# Reading a nanobody interface, edit by edit

Our target was a DUF1843 domain-containing protein from Streptomyces.

Target sequence: MSVDTSAAHQPLYDPAIDGDAYVPPLDTAIRLARKALTDKATANIHDHTEMLKAAVTLELHLRALVAAFDKEASR

Starting nanobody, numbered sequentially along the chain: EVQLVESGGGLVQPGGSLTLSCAASGFTFRRYVMAWYRQAPGKKRELVAFIKPNGNTNYMDSVKGRFTISRDNAKNSVYLQMNSLRAEDTAVYYCAAWKYLDGDDSWGQGTLVTVSS

Backbone model:
């Protein structure tokens, strides 16, 4: 007997599905990440869907920022 | 100009099905998370499902197994297939884009779904 836990456990990021995000210029990625921190500062920590949205979107911002930094660092 | 236009709402009996559509324009659709929300009378707008740019999906527990979100990046469209509808699914359904690279989220005007015998 197997219990299907794939729907109950879904990772925030799945490289097999999500792949590489768009890589903006580094100065753009920094500016947008700063805005995201400001926008999410008021999210209600007790509201599950606000926290889910914050986690998904902040991970996307962080991934874009890291990718942008790596692109600048590779010469 | 960013636009999200929902369609496909209507009146349906319990146990029935509907497909909602949302056509997007004015932004690079394929880059962003698309979501469906709903708002029943007297209640807060609540997230129903979302779909990431490459198709990874997530559903709130109340709709899991009954609703399916999908997207067609070539048509700049996101869909919500709703099966086994119940009275508690009655709400205005909103399409949204979580536009994390372009600032504020975008919202449609909503499409009404009524589940009643």
């Amino acid at each position: 007997m197997s219990v299907d836990t794939s729907a109950a456990h879904q990772p925030l990021y799945d490289p097999a599905i999500d792949g590489d995000a768009y890589v903006p210029p580094l100065d753009t990625a920094i500016r947008l990440a700063r805005k995201a921190l400001t926008d999410k500062a008021t999210a209600n920590i007790h509201d599950h869907t606000e926290m889910l949205k914050a986690a998904v979107t902040l991970e996307l911002h962080l991934r874009a920022l890291v990718a942008a930094f790596d692109k600048e660092a590779s010469r | 100009e960013v636009q999200l236009v929902e369609s496909g709402g209507g009146l349906v009996q319990p146990g029935g099905s509907l497909t909602l559509s949302c056509a997007a324009s004015g932004f690079t659709f394929r880059r962003y998370v698309m979501a469906w929300y709903r708002q029943a009378p007297g209640k807060k707008r609540e997230l129903v499902a979302f779909i990431k740019p490459n198709g990874n999906t997530n559903y709130m527990d109340s709709v899991k197994g009954r609703f399916t979100i999908s997207r067609d990046n070539a048509k700049n469209s996101v869909y919500l297939q709703m099966n086994s509808l119940r009275a508690e699914d009655t709400a205005v359904y909103y399409c949204a884009a979580w536009k994390y690279l372009d600032g504020d989220d975008s919202w449609g005007q909503g499409t009404l779904v009524t589940v009643s015998s």

Every structure and every effect on binding here came from a prediction model, not from a laboratory measurement.

## Step 1: Y100I

Following Y100I, the nanobody was predicted to bind less tightly. In its CDR3 loop, Tyr100 had rested against the target's Leu60 and His61, with its backbone hydrogen-bonded to His61. The model could not place the variant reliably, so we can only infer that a short, branched side chain was a poor substitute for the broad ring.

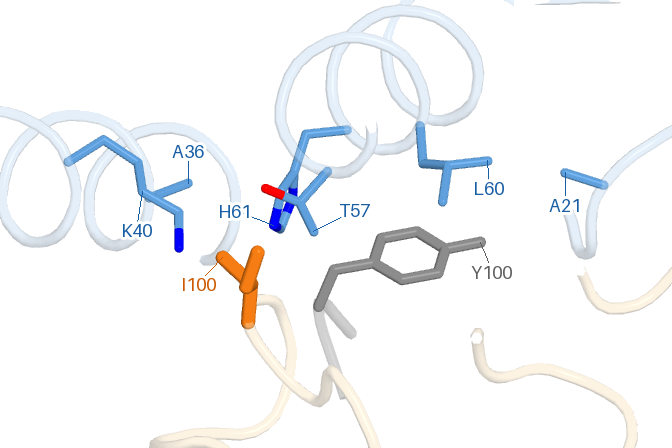
Y100I overlaid on the earlier pose, with the old side chain gray, the new one orange, and target residues including Leu60 and His61 blue. Dashes in these pictures mark polar contacts in a single prediction; the text follows the consensus of the predictions, so the two can differ.

## Step 2: G55P and L101R

If G55P and L101R went ahead, the working design, still our starting sequence, was expected to remain the better binder. Gly55 in CDR2 had only grazed target Ile17, while Leu101 in CDR3 had lain against target Tyr22 and Leu32. No dependable pose emerged. Proline may have strained its loop, or arginine's charge may have suited that greasy patch poorly.

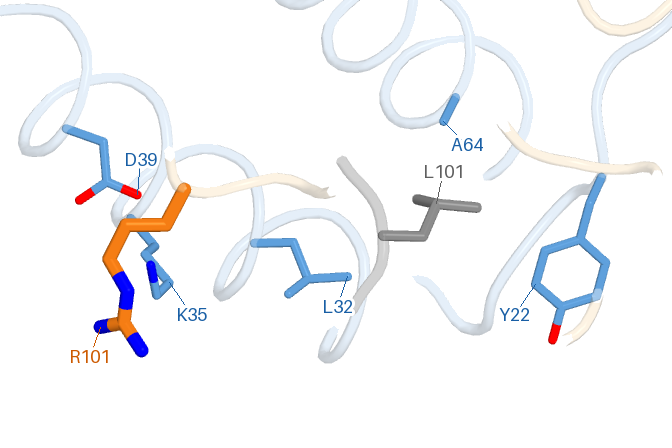
L101R overlaid on the earlier pose, near target Tyr22, Leu32 and Lys35.

## Step 3: R31T and Y100F

Under R31T and Y100F, the modelled interface became weaker. Threonine shortened the CDR1 side chain that had reached target Tyr22, and phenylalanine removed the hydroxyl from the ring beside target Leu60 and His61. The variant's placement was uncertain, and neither edit could be singled out.

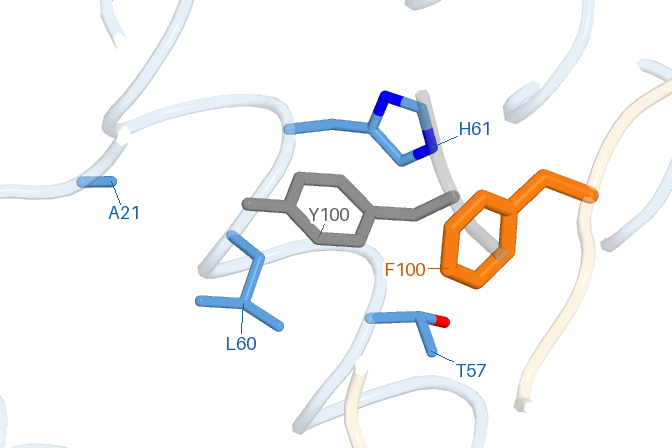
Y100F overlaid on the earlier pose, near target Leu60 and His61.

## Step 4: P53Q and Y100F

Per the model, P53Q with Y100F probably lowered affinity a great deal. Pro53 in CDR2 had made no lasting contact with the target, and the variant had no trustworthy pose, so contacts offered little explanation. Perhaps proline's rigidity had helped shape the loop, although the ring at binder position 100 changed too.

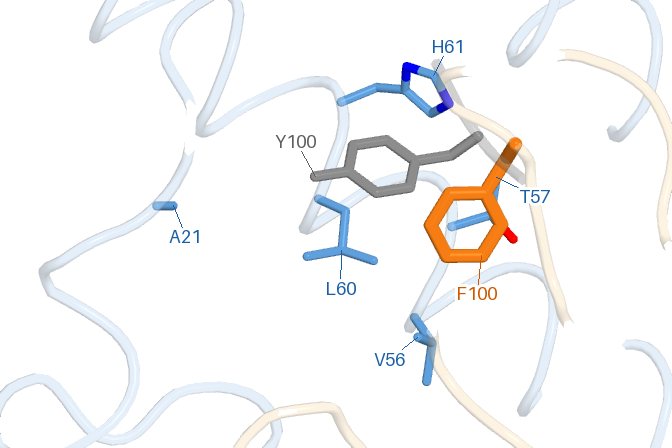
Y100F beside target Thr57, Leu60 and His61.

## Step 5: K52R, N58V, W98L and Y100F

Benchmarked against the working design, the variant with K52R, N58V, W98L and Y100F ranked far lower for predicted binding. In CDR2, Lys52 had formed a salt bridge with target Asp18, and Asn58 a hydrogen bond with target Gln10. In CDR3, Trp98 had covered target Lys53, Val56 and Thr57, a stretch leucine would struggle to span. With both loops altered and no reliable pose, the cause stayed open.

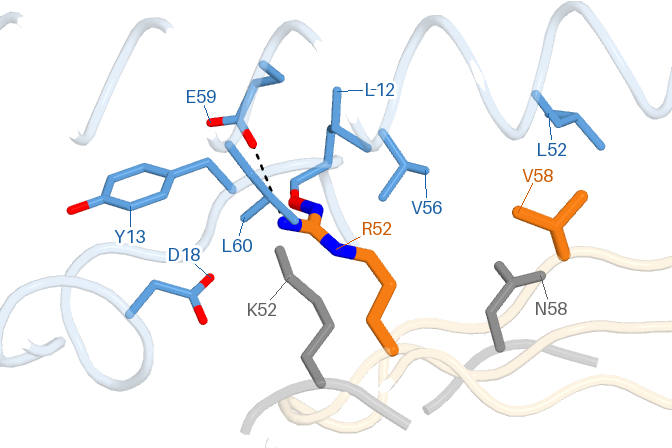
K52R and N58V among target Leu12, Asp18, Leu52 and Val56.

## Step 6: R31Q and W98E

Predicted affinity for the R31Q and W98E variant went down sharply. The binder gave up the arginine beside target Tyr22 and traded its large ring on the target helix for a small acid. The model found no convincing arrangement, but burying a charge near target Val56 would plausibly have been costly.

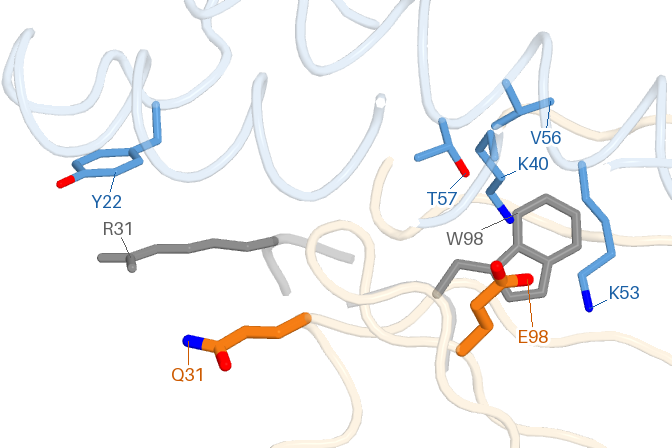
W98E and R31Q with target Tyr22, Lys53, Val56 and Thr57.

## Step 7: N58V

Following N58V alone, the nanobody was predicted to bind far more tightly. Valine surrendered the hydrogen bond to target Gln10 and only brushed that residue and Leu52, while the binder's framework Met60 settled against target Leu52. A small nonpolar side chain may have fitted here because it costs less to strip of water than an amide. Notice that step 5 had included this very edit and given no sign of its value. This variant became the working design.

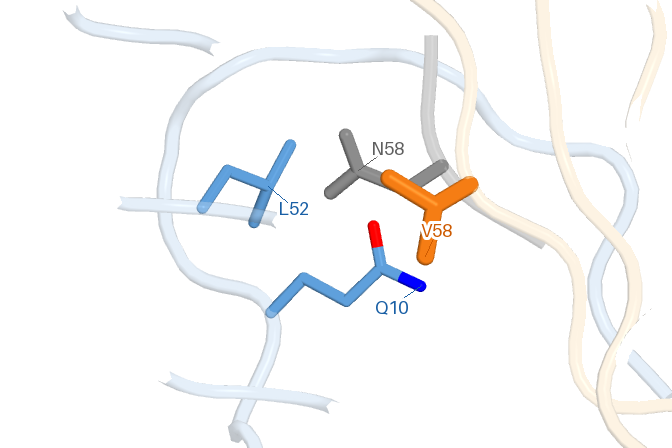
N58V beside target Gln10 and Leu52.

## Step 8: N56R

If N56R went ahead, the working design was expected to be much the better binder. Asn56 in CDR2 had nestled against target Ile17 and Asp18, hydrogen-bonding to the latter. Arginine made a salt bridge with Asp18 and reached the backbone of target Pro11, while the backbone bond to target Gln10 passed from binder Thr57 to Tyr59. These attractive contacts did not explain the loss, though the longer side chain may have displaced the loop.

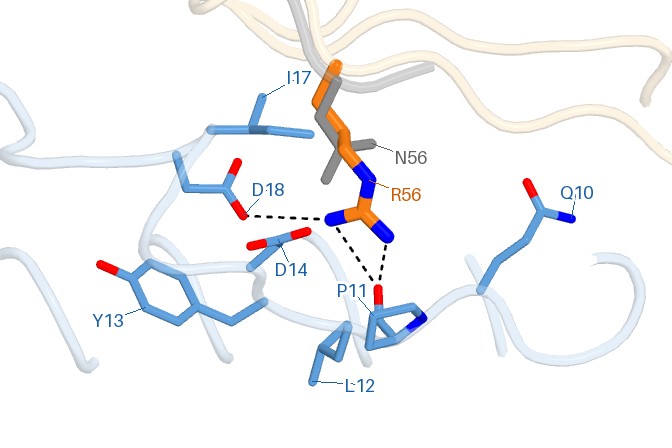
N56R among target Gln10, Pro11, Ile17 and Asp18.

## Step 9: R31Y and D102M

Under R31Y and D102M, the computed interface became stronger, and the pose shifted. Where binder Arg31 had met only target Tyr22, tyrosine also reached Pro24, Thr28 and Leu32. In CDR3, Asp102 had skimmed target Leu32, whereas methionine lay against target Ala43 and Met51. The added nonpolar contact may have outweighed what was lost, including binder Tyr100's contact with target Leu60. Both edits were carried forward.

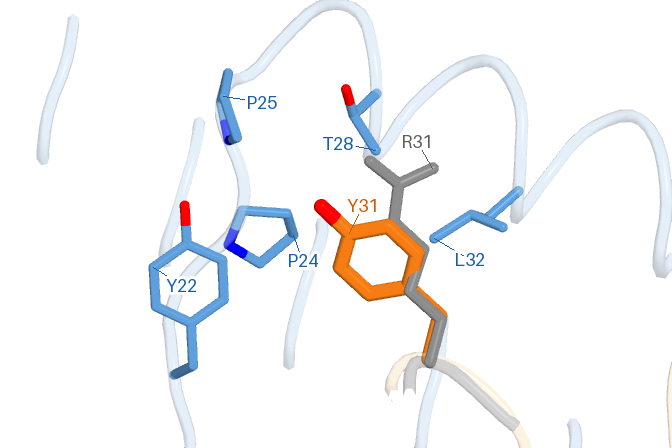
R31Y near target Tyr22, Pro24, Thr28 and Leu32, with the old binder overlaid on the new pose.

## Step 10: Y31I, Y32S, T57Q and M102D

Per the model, Y31I, Y32S, T57Q and M102D together probably boosted affinity. Binder Ile31 touched only target Tyr22, and the binder's Ser32 and restored Asp102 had no regular partners. Its Gln57 kept the backbone bond to target Gln10. So the edited residues actually touched less of the target. However, the pose moved again, bringing binder Tyr100 onto target Tyr22, binder Met60 back onto Leu52, and binder Asn56 into a hydrogen bond with Gln10. That reseating may explain the gain, and this became the working design.

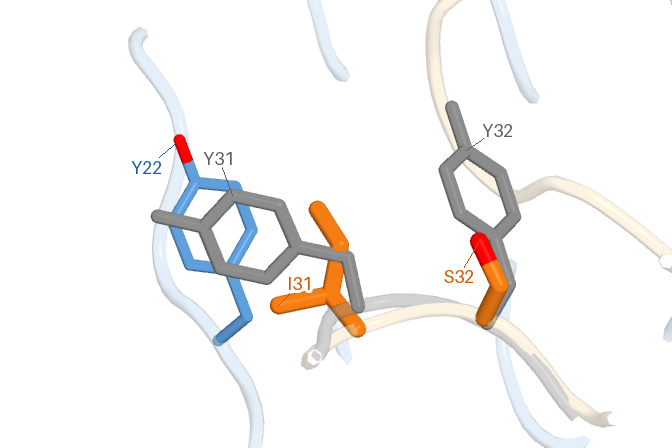
Y31I and Y32S near target Tyr22, with the old binder overlaid on the new pose.

## Step 11: Y100F

Benchmarked against the working design, the Y100F variant ranked about equally for predicted binding. Phenylalanine kept tyrosine's contacts with target Tyr22, Leu32, His61 and Ala64, losing only Pro24. This suggested that the hydroxyl mattered little here, although steps 3 to 5 had involved a different background. The working design kept Tyr100.

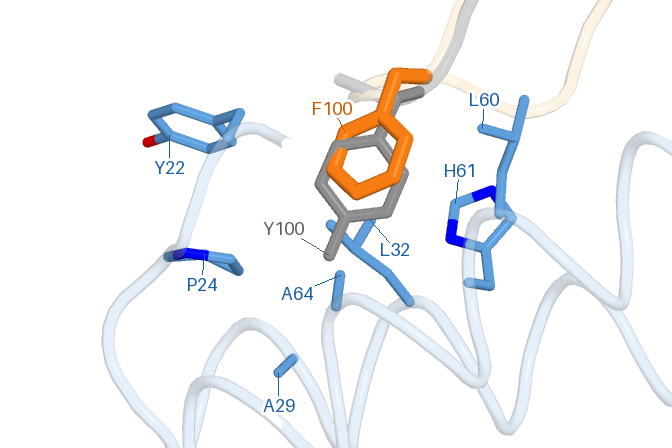
Y100F among target Tyr22, Pro24, Leu32, His61 and Ala64.

## Step 12: F50I and K52I

Predicted affinity for the F50I and K52I variant fell steeply. In CDR2, Phe50 had pressed against target Leu52 and Val56, but isoleucine scarcely reached Val56. Binder Ile52 touched target Leu12, yet could replace neither lysine's hydrogen bond to that backbone nor its salt bridge with target Asp18. Binder Asn56 also lost its hold on target Ile17 and Asp18. Either edit could have been responsible.

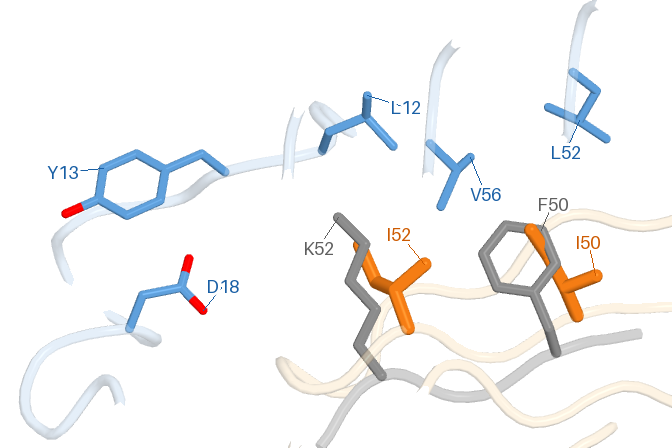
K52I and F50I with target Leu12, Asp18, Leu52 and Val56.

## Step 13: N56H and W98Q

Following N56H and W98Q, the nanobody was expected to bind far less tightly. Histidine kept the hydrogen bond to target Asp18 and reached Pro11 and Tyr13, but binder positions 56 and 57 both lost their bonds to target Gln10. Glutamine exchanged tryptophan's packing against target Lys53 for a hydrogen bond to target Thr57. Crowding in CDR2, lost aromatic surface, or both may have mattered.

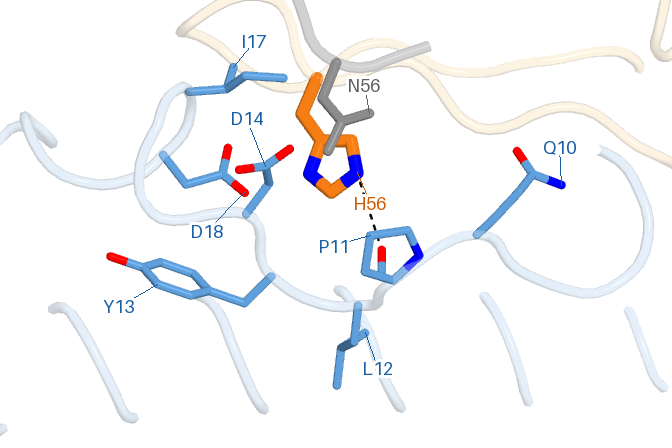
N56H among target Gln10, Pro11, Tyr13, Ile17 and Asp18.

## Step 14: I31V, N54M, N56D and D105R

If I31V, N54M, N56D and D105R went ahead, the working design was predicted to remain the better binder by far. Binder Val31 hardly reached target Tyr22, and binder Met54 gained packing but lost asparagine's bond to the backbone of target Asp18. Charge offered one plausible explanation: the new Asp56 sat near the target's acidic Asp14 and Asp18, while D105R removed a salt bridge with target Lys53.

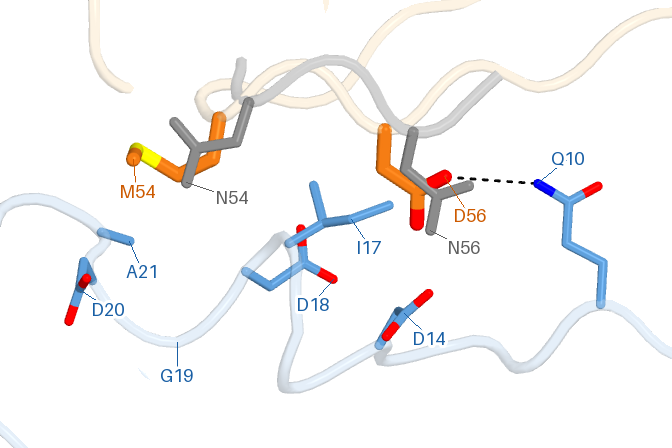
N56D and N54M near target Gln10, Asp14, Ile17 and Asp18.

## Step 15: I31Y, N54I, D104Q and D105W

Under I31Y, N54I, D104Q and D105W, the modelled interface became much weaker. Binder Tyr31 still met target Tyr22, but binder positions 54 and 56 lost their hydrogen bonds to target Asp18. In CDR3, glutamine and tryptophan left only glancing contacts where the aspartates had formed salt bridges with target Lys35 and Lys53. Losing polar anchors in both loops probably contributed.

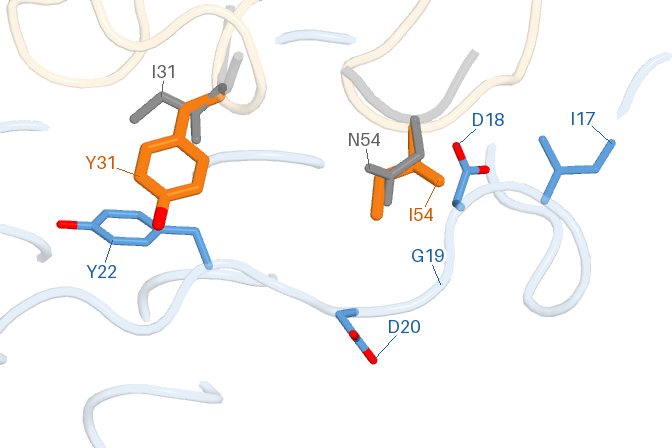
N54I and I31Y with target Ile17, Asp18, Gly19 and Tyr22.

## Step 16: I31R, S32V, V58Y and K99P

Per the model, I31R, S32V, V58Y and K99P probably lowered affinity greatly. Binder Arg31 retained the contact with target Tyr22, and binder positions 32 and 99 had no stable partners before or after. The bulky Tyr58 bonded to the backbone of target Pro11 and Leu12, but binder Met60 left target Leu52, and binder Tyr100 left Tyr22. That bulk may have unseated the nanobody, or proline may have distorted CDR3.

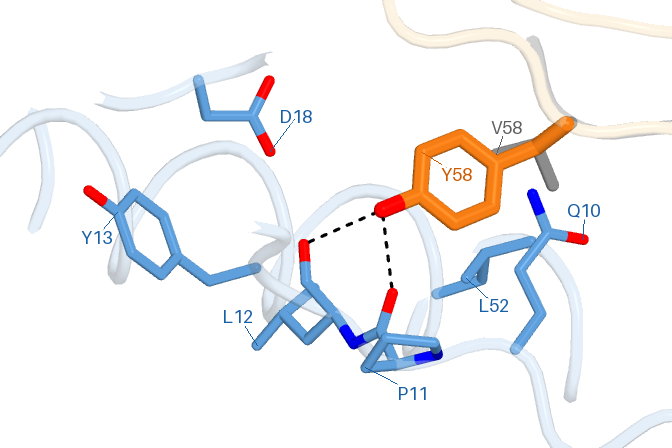
V58Y among target Gln10, Pro11, Leu12 and Leu52.

## What the predictions favored

The best design came from step 10. It carried R31I, Y32S, T57Q and N58V relative to the start, and ranked far above it for predicted binding.

Final sequence: EVQLVESGGGLVQPGGSLTLSCAASGFTFRISVMAWYRQAPGKKRELVAFIKPNGNQVYMDSVKGRFTISRDNAKNSVYLQMNSLRAEDTAVYYCAAWKYLDGDDSWGQGTLVTVSS

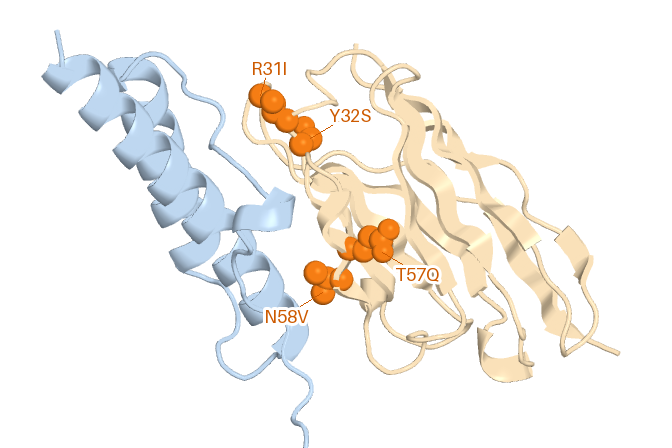
The whole final complex, with the target pale blue, the binder pale orange, and side chains that differ from the start as orange spheres.

So what did this target ask of a binder? Facing its loop from Gln10 to Asp18, the predictions favored a positive Lys52 and compact hydrogen-bonding asparagines at binder positions 54 and 56. Near the target's Leu52 and Val56, they favored nonpolar side chains: Phe50, Met60 and a small Val58, the only edit predicted to help on its own.

In CDR3, they favored Trp98 against target Lys53, an aromatic ring at position 100 with or without its hydroxyl, and aspartates at 104 and 105 opposite target Lys35 and Lys53. Binder position 31 could reach target Tyr22 with several different side chains. Many of these preferences rested on contacts and grouped edits, so they remained inferences.

The predictions argued against shrinking the binder's aromatics at 50, 98 and 100, removing its salt bridges to target Asp18, Lys35 and Lys53, or placing an acid beside target Asp14 and Asp18. They also argued against bulk at binder positions 56 and 58, even when it brought new contacts.